# Reshaping a nanobody's interface with the anti-sigma F factor antagonist

The target was the anti-sigma F factor antagonist from Natranaerobiales.

Target sequence: MDINVQKKGENLIVHLSGELDHHTSNLFREKIDRELKKGIYDNLVLDLSNLSFMDSSGIGAVLGRYKKIKSQNGQVFACGMNEQVKKLAEMSGLTKVINYYQNLSELERKL

Starting nanobody, numbered sequentially along the chain: QVKLQQSGGGLVQPGGSLRLSCAASESISNIVARGWYRQAPGNQRELVATILIGGFTEYADSVKGRFTISRDNAKNTVYLQMNNLEPGDTAVYYCNLDVLIRPPLTIDYWGQGTQVTVSS

Predicted complex (target, then binder):
């Protein structure tokens, strides 16, 4: 899994590629948590357009970051979920607490 | 109105244990997260442990393996079992309920805070 992090004003934009699962979720946690300690952000933006797969470990890792950013009065946005990821996010309840869009261009217009 | 009542804090020696409790005044539907936060003087409030929607749990790295969050739905209560306490755990601990109003909008309820002091 590759994680590319980019600070854009008060937004922390995270580009994920590959799979977010039991094997990779700790790397995701560590990378995001390190960035959140460096500053306060209004939005955590997850670009999932190159993410091929997610499992329940990945969902848990994202939900955990939702709580962390919320403690800073921030929000989570996501975009680019494929059908497998979208279905899992809906079944798990993740979509109840995030703002989600088809792609990053659409998402950025809402920021 | 929902009220959160905390109990269980106090003074303990390093290596000791405490169990924090947080009881809600009524049963609440649509809870997306139950958690414990802490704040030491001069620091920002930090997430310690949470039970998230779907039953997922998260812990701060500094407490992993030492703290355990649990719940008793019949008693509307969330617990934090704190073992092998260290001076760095000294803080005011707050329980939190994160309740869904309308996706993705939620509201937080907070307990009154419980002092935990770890001192030799």
């Amino acid at each position: 899994m590759d994680i590319n992090v980019q600070k854009k004003g008060e937004n922390l934009i995270v580009h994920l590629s590959g799979e977010l699962d039991h094997h990779t979720s700790n790397l995701f946690r560590e990378k995001i948590d390190r960035e959140l300690k460096k500053g306060i952000y209004d939005n955590l933006v997850l670009d999932l357009s190159n993410l091929s797969f997610m499992d329940s470990s990945g969902i848990g890792a994202v939900l955990g970051r939702y709580k962390k950013i919320k403690s800073q009065n921030g929000q989570v946005f996501a975009c680019g979920m494929n059908e497998q990821v979208k279905k899992l996010a809906e079944m798990s309840g993740l979509t109840k607490v995030i703002n989600y869009y088809q792609n990053l261009s659409e998402l950025e217009r809402k920021l | 109105q929902v009220k959160l009542q905390q109990s269980g804090g106090g003074l303990v020696q390093p290596g000791g244990s405490l169990r924090l409790s947080c009881a809600a005044s009524e049963s609440i539907s649509n809870i997306v997260a139950r958690g414990w936060y802490r704040q030491a003087p001069g620091n920002q409030r930090e997430l310690v442990a949470t039970i998230l929607i779907g039953g997922f749990t998260e812990y701060a790295d500094s407490v992993k393996g030492r703290f355990t969050i649990s719940r008793d739905n019949a008693k509307n209560t969330v617990y934090l079992q704190m073992n092998n306490l260290e001076p760095g755990d000294t803080a005011v601990y707050y329980c939190n309920l994160d309740v869904l109003i309308r996706p993705p909008l939620t509201i937080d309820y907070w307990g009154q805070g419980t002092q935990v002091t770890v001192s030799s």

All structures and binding outcomes here were computed predictions, with nothing measured at the bench.

## CDR1 and the target's Lys67

The first candidate, A33D, replaced a CDR1 alanine that rested against target Lys67. For predicted binding, it was detrimental, and the starting design remained the template. Asp33 formed a salt bridge with that lysine while the binder's Asp98 lost its own, so the new carboxylate may simply have competed for an existing partner.

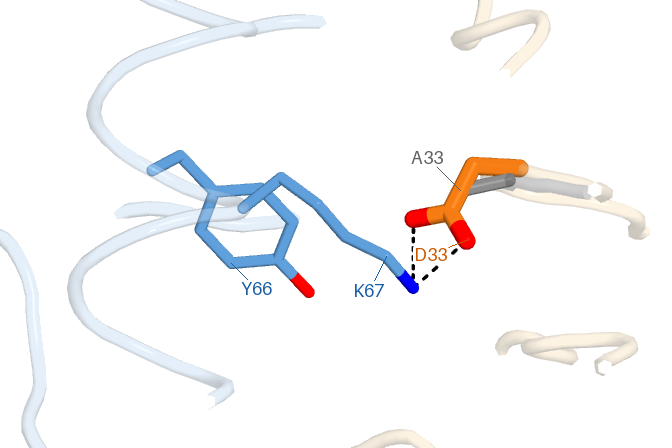
A33D beside target Tyr66 and Lys67, with the old side chain gray, the new one orange and target residues blue. Throughout, dashed lines are the polar contacts of just the one model drawn; a bond that most other predictions lack is treated as absent in the text.

## CDR2 and the helical face

L52K+F56R changed a leucine lying against target Leu63 and Lys67, and a phenylalanine covering target Ser56, Ile59, Gly60 and Leu63. With this pair, predicted binding weakened sharply. Neither new residue could be placed reliably; two positive charges probably suited this largely nonpolar surface poorly.

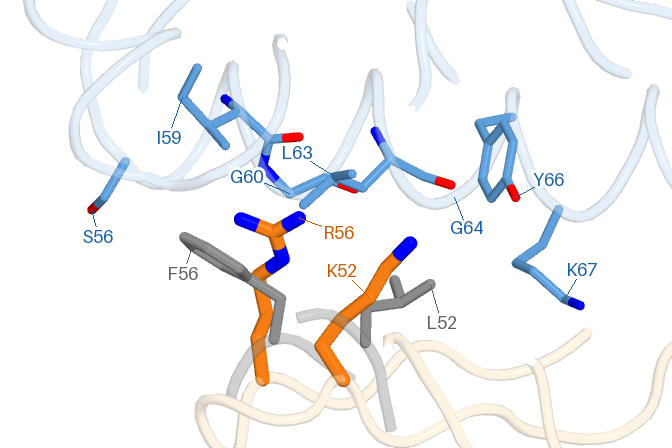
L52K+F56R laid onto the earlier pose, near target Ile59, Leu63 and Lys67.

F56T exchanged the same phenylalanine, spread across the target helix, for a small polar residue. It made the nanobody bind far worse in the prediction. Thr56 reached only target Gly60, suggesting that it was too short to replace the ring's broad packing surface.

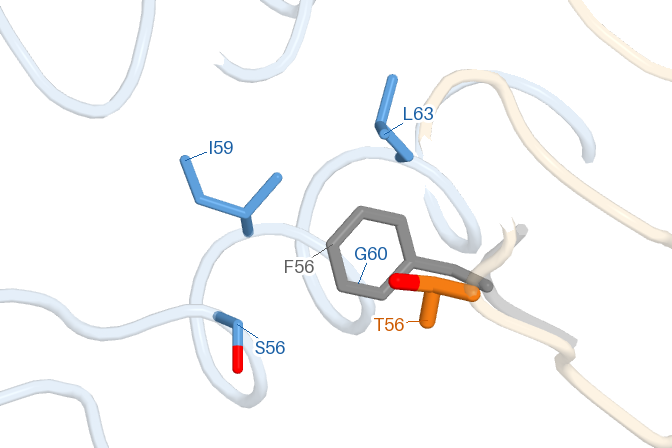
F56T with target Ser56, Ile59, Gly60 and Leu63.

## The CDR3 tip

P104M replaced a proline that sat against target Val97 and Ile98. For modelled binding, it was strongly detrimental. Met104 kept those partners and added target Lys96 and Asn99, although binder Pro103 lost its contact with that lysine. The contacts alone did not explain so large a loss.

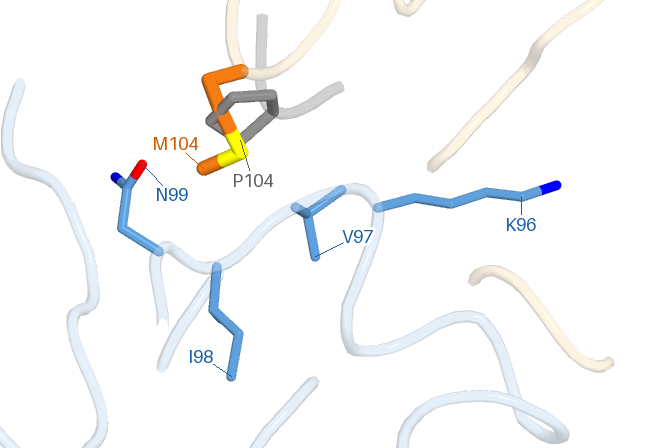
P104M alongside target Lys96, Val97, Ile98 and Asn99.

## CDR2 between the arginines and the nonpolar patch

E58D shortened a glutamate that formed salt bridges with target Arg29 and Arg65 and touched Gly64. With it, predicted binding improved, and this candidate became the template. Asp58 kept both bridges and lay against target Gly60 and Gly64, while binder Leu47 and Thr50 gained contacts on the same helix. Binder Leu52 and Phe56 now reached target Ser92. The shorter acid may have let the surfaces settle together without sacrificing charge pairing.

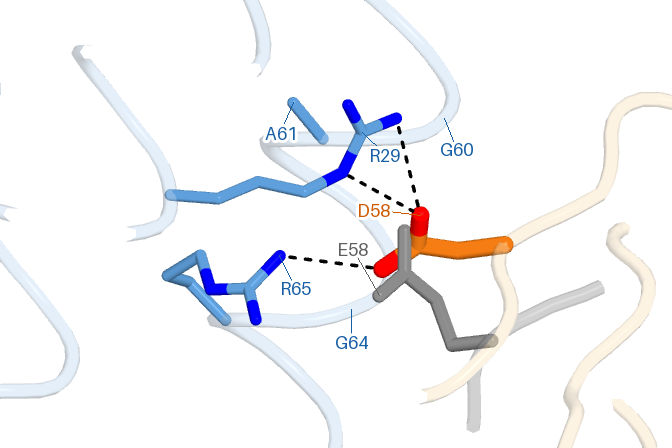
E58D among target Arg29, Gly60, Gly64 and Arg65.

F56L removed the ring that now contacted target Ser56, Ile59, Leu88 and Ser92. The resulting nanobody was predicted to bind far worse. Leu56 retained only target Ile59, so hydrophobicity without phenylalanine's reach and flat shape seemed insufficient.

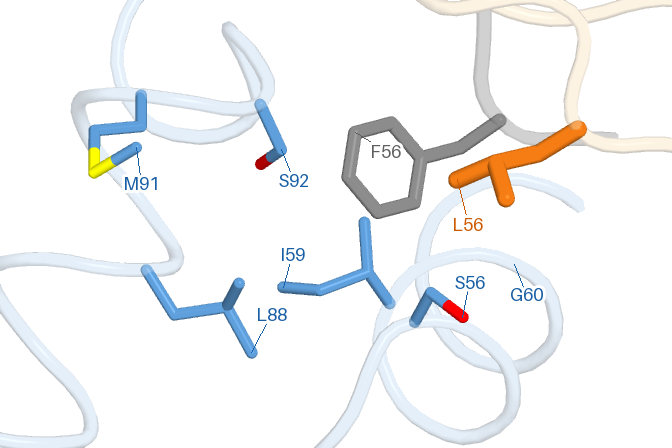
F56L near target Ser56, Ile59, Leu88 and Ser92.

F56W+D58N enlarged that ring and neutralized the aspartate paired with target Arg29 and Arg65. For computed binding, the combination was highly detrimental. Trp56 lost target Ile59, and Asn58 touched only target Gly60. Binder Asp61 picked up target Arg29, evidently without compensating. Either the altered ring fit or the lost bridges could have been responsible.

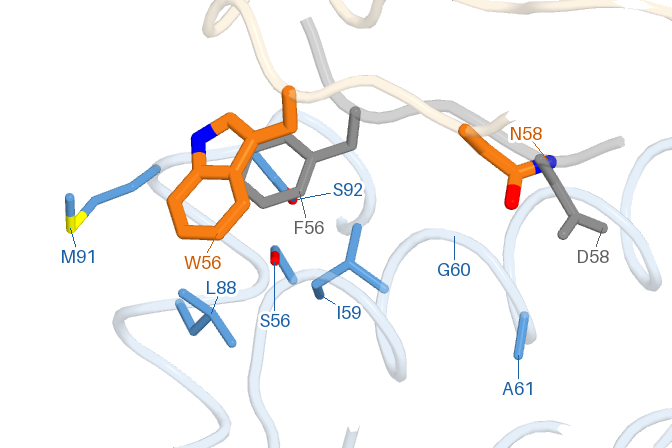
F56W+D58N with target Ile59, Gly60, Leu88 and Ser92.

L52K, this time alone, replaced a leucine nestled against target Leu63, Ser92, Gly93 and Leu94. With it, predicted binding fell steeply. Lysine again had no dependable placement, consistent with the cost of burying a charge in a nonpolar patch.

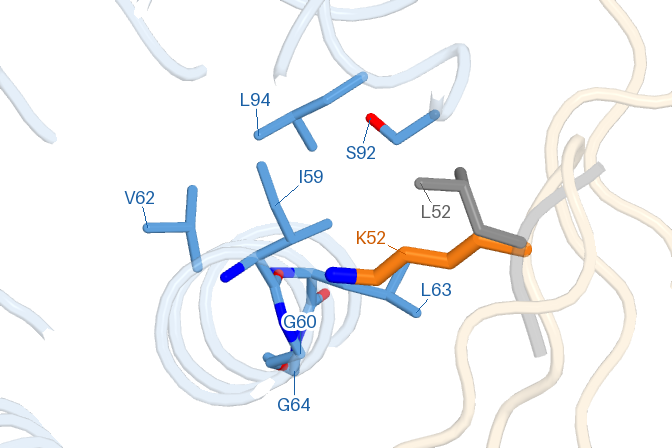
L52K superimposed on the earlier pose, near target Leu63, Ser92 and Leu94.

D58F put an aromatic ring in place of the acid bridging the two target arginines. It made the modelled nanobody bind much worse. Phe58 leaned on target Arg29 and Gly60, but that packing was apparently a poor substitute for the salt bridges. Binder Leu47 also lost contact with target Gly64 and Lys67.

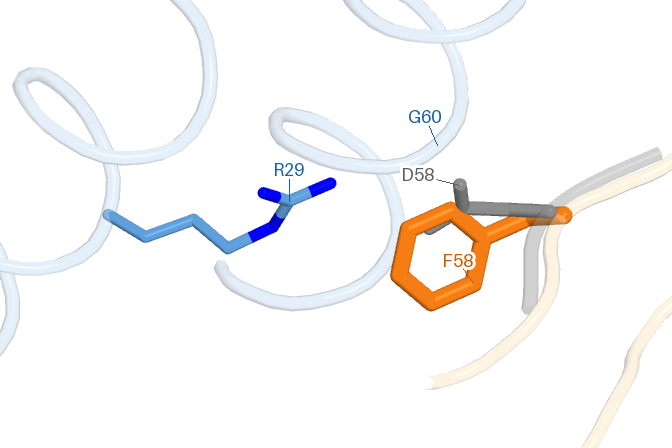
D58F beside target Arg29 and Gly60, with the old binder laid onto the new pose.

L52W+G54E altered the leucine against target Leu63 and Leu94, and a glycine whose backbone hydrogen-bonded to that of target Ser92. The predicted effect on binding was severely detrimental. Trp52 kept target Leu63 but otherwise switched to Tyr66, Lys67 and Val97, while Glu54 touched target Ser92 without the hydrogen bond. Either change could have unseated CDR2.

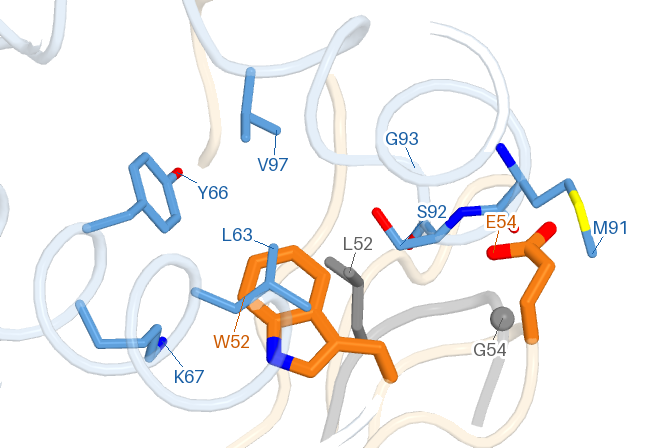
L52W+G54E among target Leu63, Tyr66, Lys67, Ser92 and Val97.

## CDR3 and its neighboring loops

D58Y+P104I changed both the arginine-binding aspartate and the proline lying along target Val97, Ile98 and Asn99. With these mutations, computed binding weakened greatly. Ile104 preserved the proline's partners, whereas Tyr58 touched only target Gly60. The missing salt bridges were the more visible suspect, though isoleucine could also have contributed.

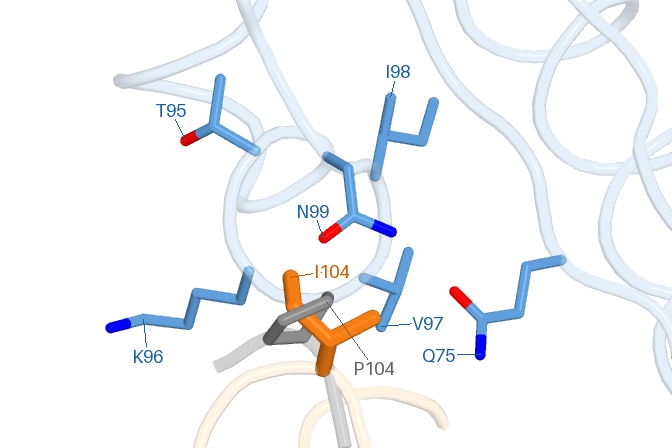
P104I beside target Val97, Ile98 and Asn99.

P104T+T106Q replaced the same proline and a threonine hydrogen-bonded to target Lys70. The nanobody was predicted to bind about as well as before, and the template was kept. Thr104 made no persistent contact, and Gln106 hydrogen-bonded to target Tyr66. The proline's packing thus seemed dispensable in this pairing, although glutamine may have offset a loss.

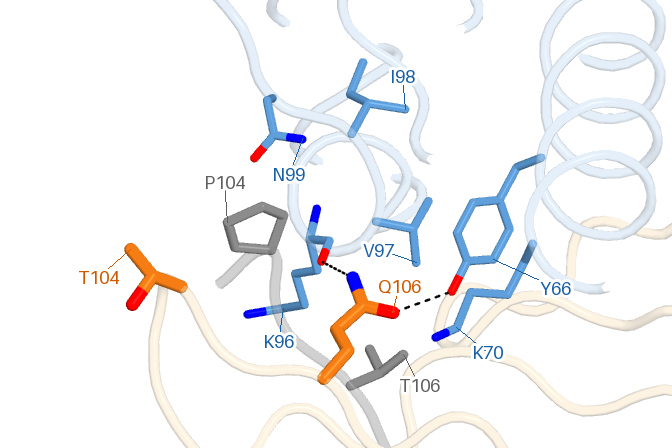
P104T+T106Q with target Tyr66, Lys70, Val97 and Ile98.

V32P+A33V changed two CDR1 residues, a valine against target Lys96 and Val97 and an alanine that only grazed target Leu63 and Lys67. For predicted binding, the pair was beneficial, and both mutations joined E58D in the template. Pro32 kept the old contacts, while Val33 packed against target Leu63, Tyr66, Lys67 and Val97. Binder Asp98 also gained a salt bridge to target Lys70. Valine probably filled spare space and proline may have steadied the loop, but their contributions were not separated.

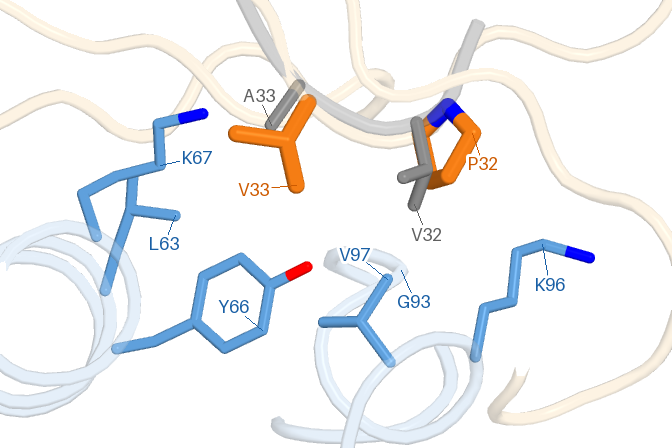
V32P+A33V among target Leu63, Tyr66, Lys67, Lys96 and Val97.

## The CDR2 turn and the target's Ser92

I51L+I53V modified two peripheral isoleucines, the first brushing target Leu63 and the second target Ser92 and Gly93. With them, modelled binding weakened. Both replacements stayed marginal, with Val53 also skimming target Lys96, and binder Asp98 lost its bridge to target Lys70. The local contacts offered no clear explanation.

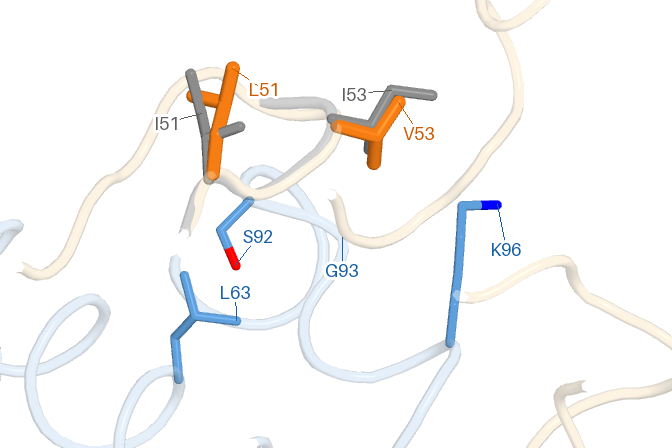
I51L+I53V near target Leu63, Ser92, Gly93 and Lys96.

L52T+D58Q replaced the leucine on target Leu63, Ser92 and Leu94, together with the acid serving both target arginines. This made the nanobody bind worse in the prediction. Thr52 retained both leucine contacts and hydrogen-bonded to the backbone of target Ser92. Gln58 stayed against target Gly60 and Gly64 and bonded to the backbone of Ala61. These new bonds may have only partly repaid the loss of the aspartate's salt bridges.

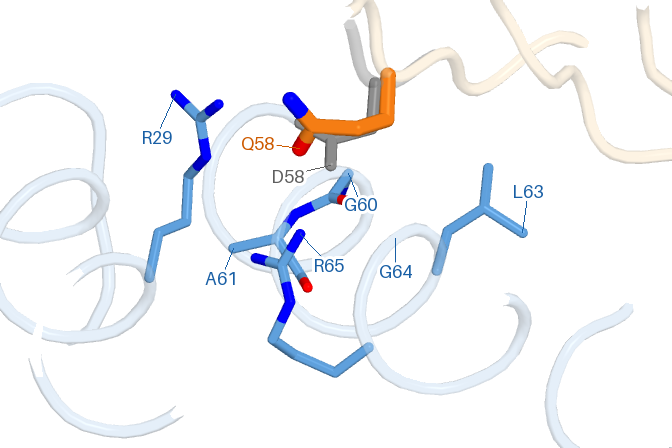
D58Q with target Arg29, Gly60, Ala61, Gly64 and Arg65.

N30A+L52F trimmed a CDR1 asparagine at the edge of target Lys96 and enlarged the leucine against target Leu63, Ser92 and Leu94. For expected binding, this was very detrimental. Ala30 had no stable partner, Phe52 held only target Leu63, and binder Gly54 lost its backbone hydrogen bond. As with tryptophan, a ring at position 52 may have displaced the turn, though neither ring was tried alone.

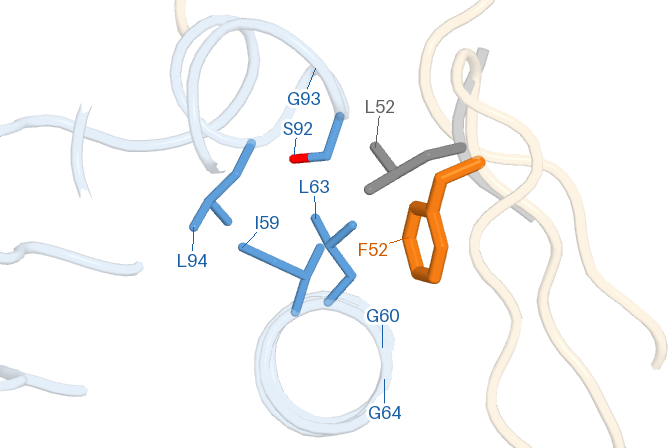
L52F beside target Leu63, Ser92, Gly93 and Leu94.

N30D+G54L changed that lightly engaged asparagine and the glycine bonded to target Ser92. With both, predicted binding dropped markedly. Asp30 made no lasting contact, and Leu54 rested on the serine without the backbone bond. Glycine may allow a turn geometry that larger residues resist, although an effect of Asp30 could not be excluded.

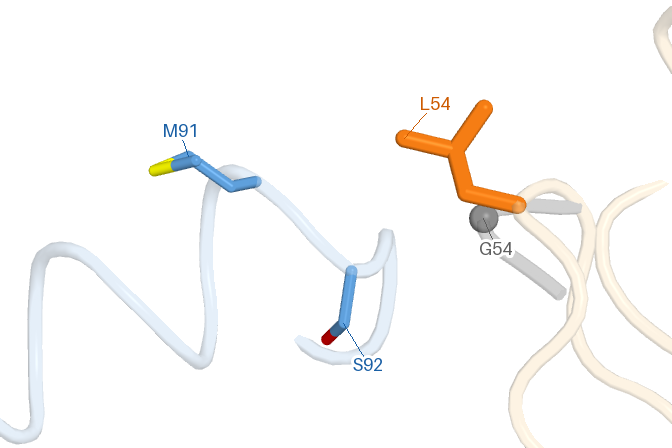
G54L next to target Met91 and Ser92.

G54H+N96W replaced the same glycine and a CDR3 asparagine hydrogen-bonded to target Lys67. The nanobody was computed to bind worse. His54 packed against target Ser92 and Trp96 against target Lys67, while binder Val33 and Thr50 lost touch with that lysine. Trading hydrogen bonds for bulk at both sites was a plausible cause.

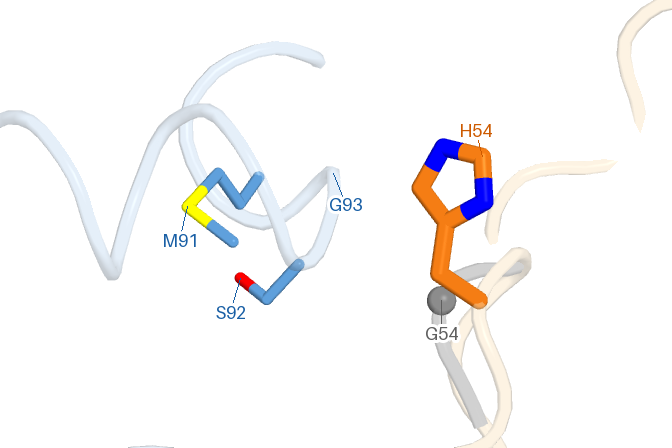
G54H near target Met91, Ser92 and Gly93.

I53R+F56Y changed the isoleucine skirting target Ser92 and Gly93, and added a hydroxyl to the ring on target Ser56, Ile59, Leu88 and Ser92. For predicted binding, the pair was strongly detrimental. Tyr56 kept the ring's partners, but Arg53 came close to target Lys96, which binder Pro32 no longer contacted. Charge repulsion, the cost of burying a hydroxyl, or both could have accounted for the loss.

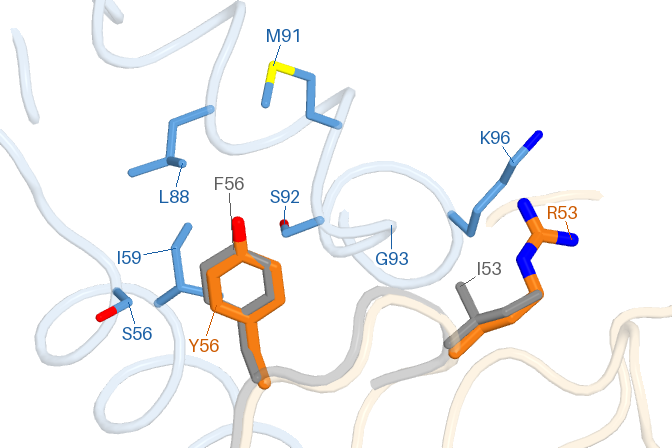
I53R+F56Y with target Ser56, Ile59, Leu88, Ser92 and Lys96.

## The interface as a whole

The best design carried V32P+A33V+E58D and was predicted to bind far better than the starting nanobody, with a confidently modelled interface.

Final sequence: QVKLQQSGGGLVQPGGSLRLSCAASESISNIPVRGWYRQAPGNQRELVATILIGGFTDYADSVKGRFTISRDNAKNTVYLQMNNLEPGDTAVYYCNLDVLIRPPLTIDYWGQGTQVTVSS

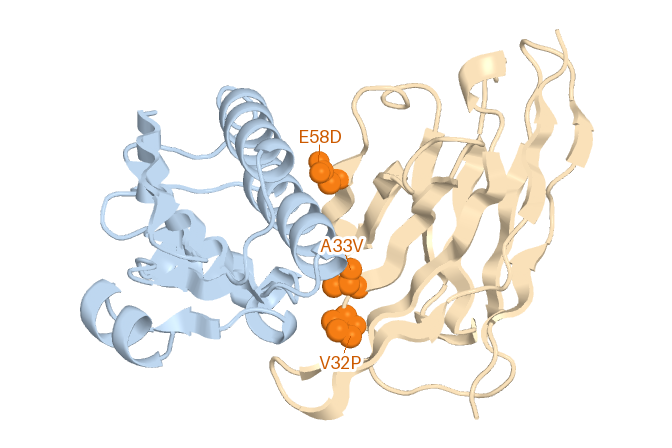
The final complex, with the target pale blue, the binder pale orange and side chains that differ from the start as orange spheres.

The predictions favored a closely fitted CDR2. That meant a short acid at binder position 58 for target Arg29 and Arg65, phenylalanine at 56 against target Ile59 and Leu88, and leucine at 52 against target Leu63 and Leu94. Glycine at 54 preserved the backbone bond to target Ser92, though it was only ever changed alongside another residue. In CDR1, they favored Pro32 together with Val33, a compact hydrophobic side chain reaching target Leu63, Tyr66 and Val97. The best design also kept the polar CDR3 residues Asn96, Asp98, Thr106 and Asp108 facing target Tyr66, Lys67 and Lys70.

Single mutations argued against aspartate at binder position 33, lysine at 52, smaller residues at 56, phenylalanine at 58 and methionine at 104. Paired mutations cautioned, less directly, against rings at 52, positive charge at 53, bulk at 54, larger rings at 56 and neutral amides at 58. Overall, the predictions favored small adjustments of fit that kept the charge pairs and the backbone hydrogen bond intact.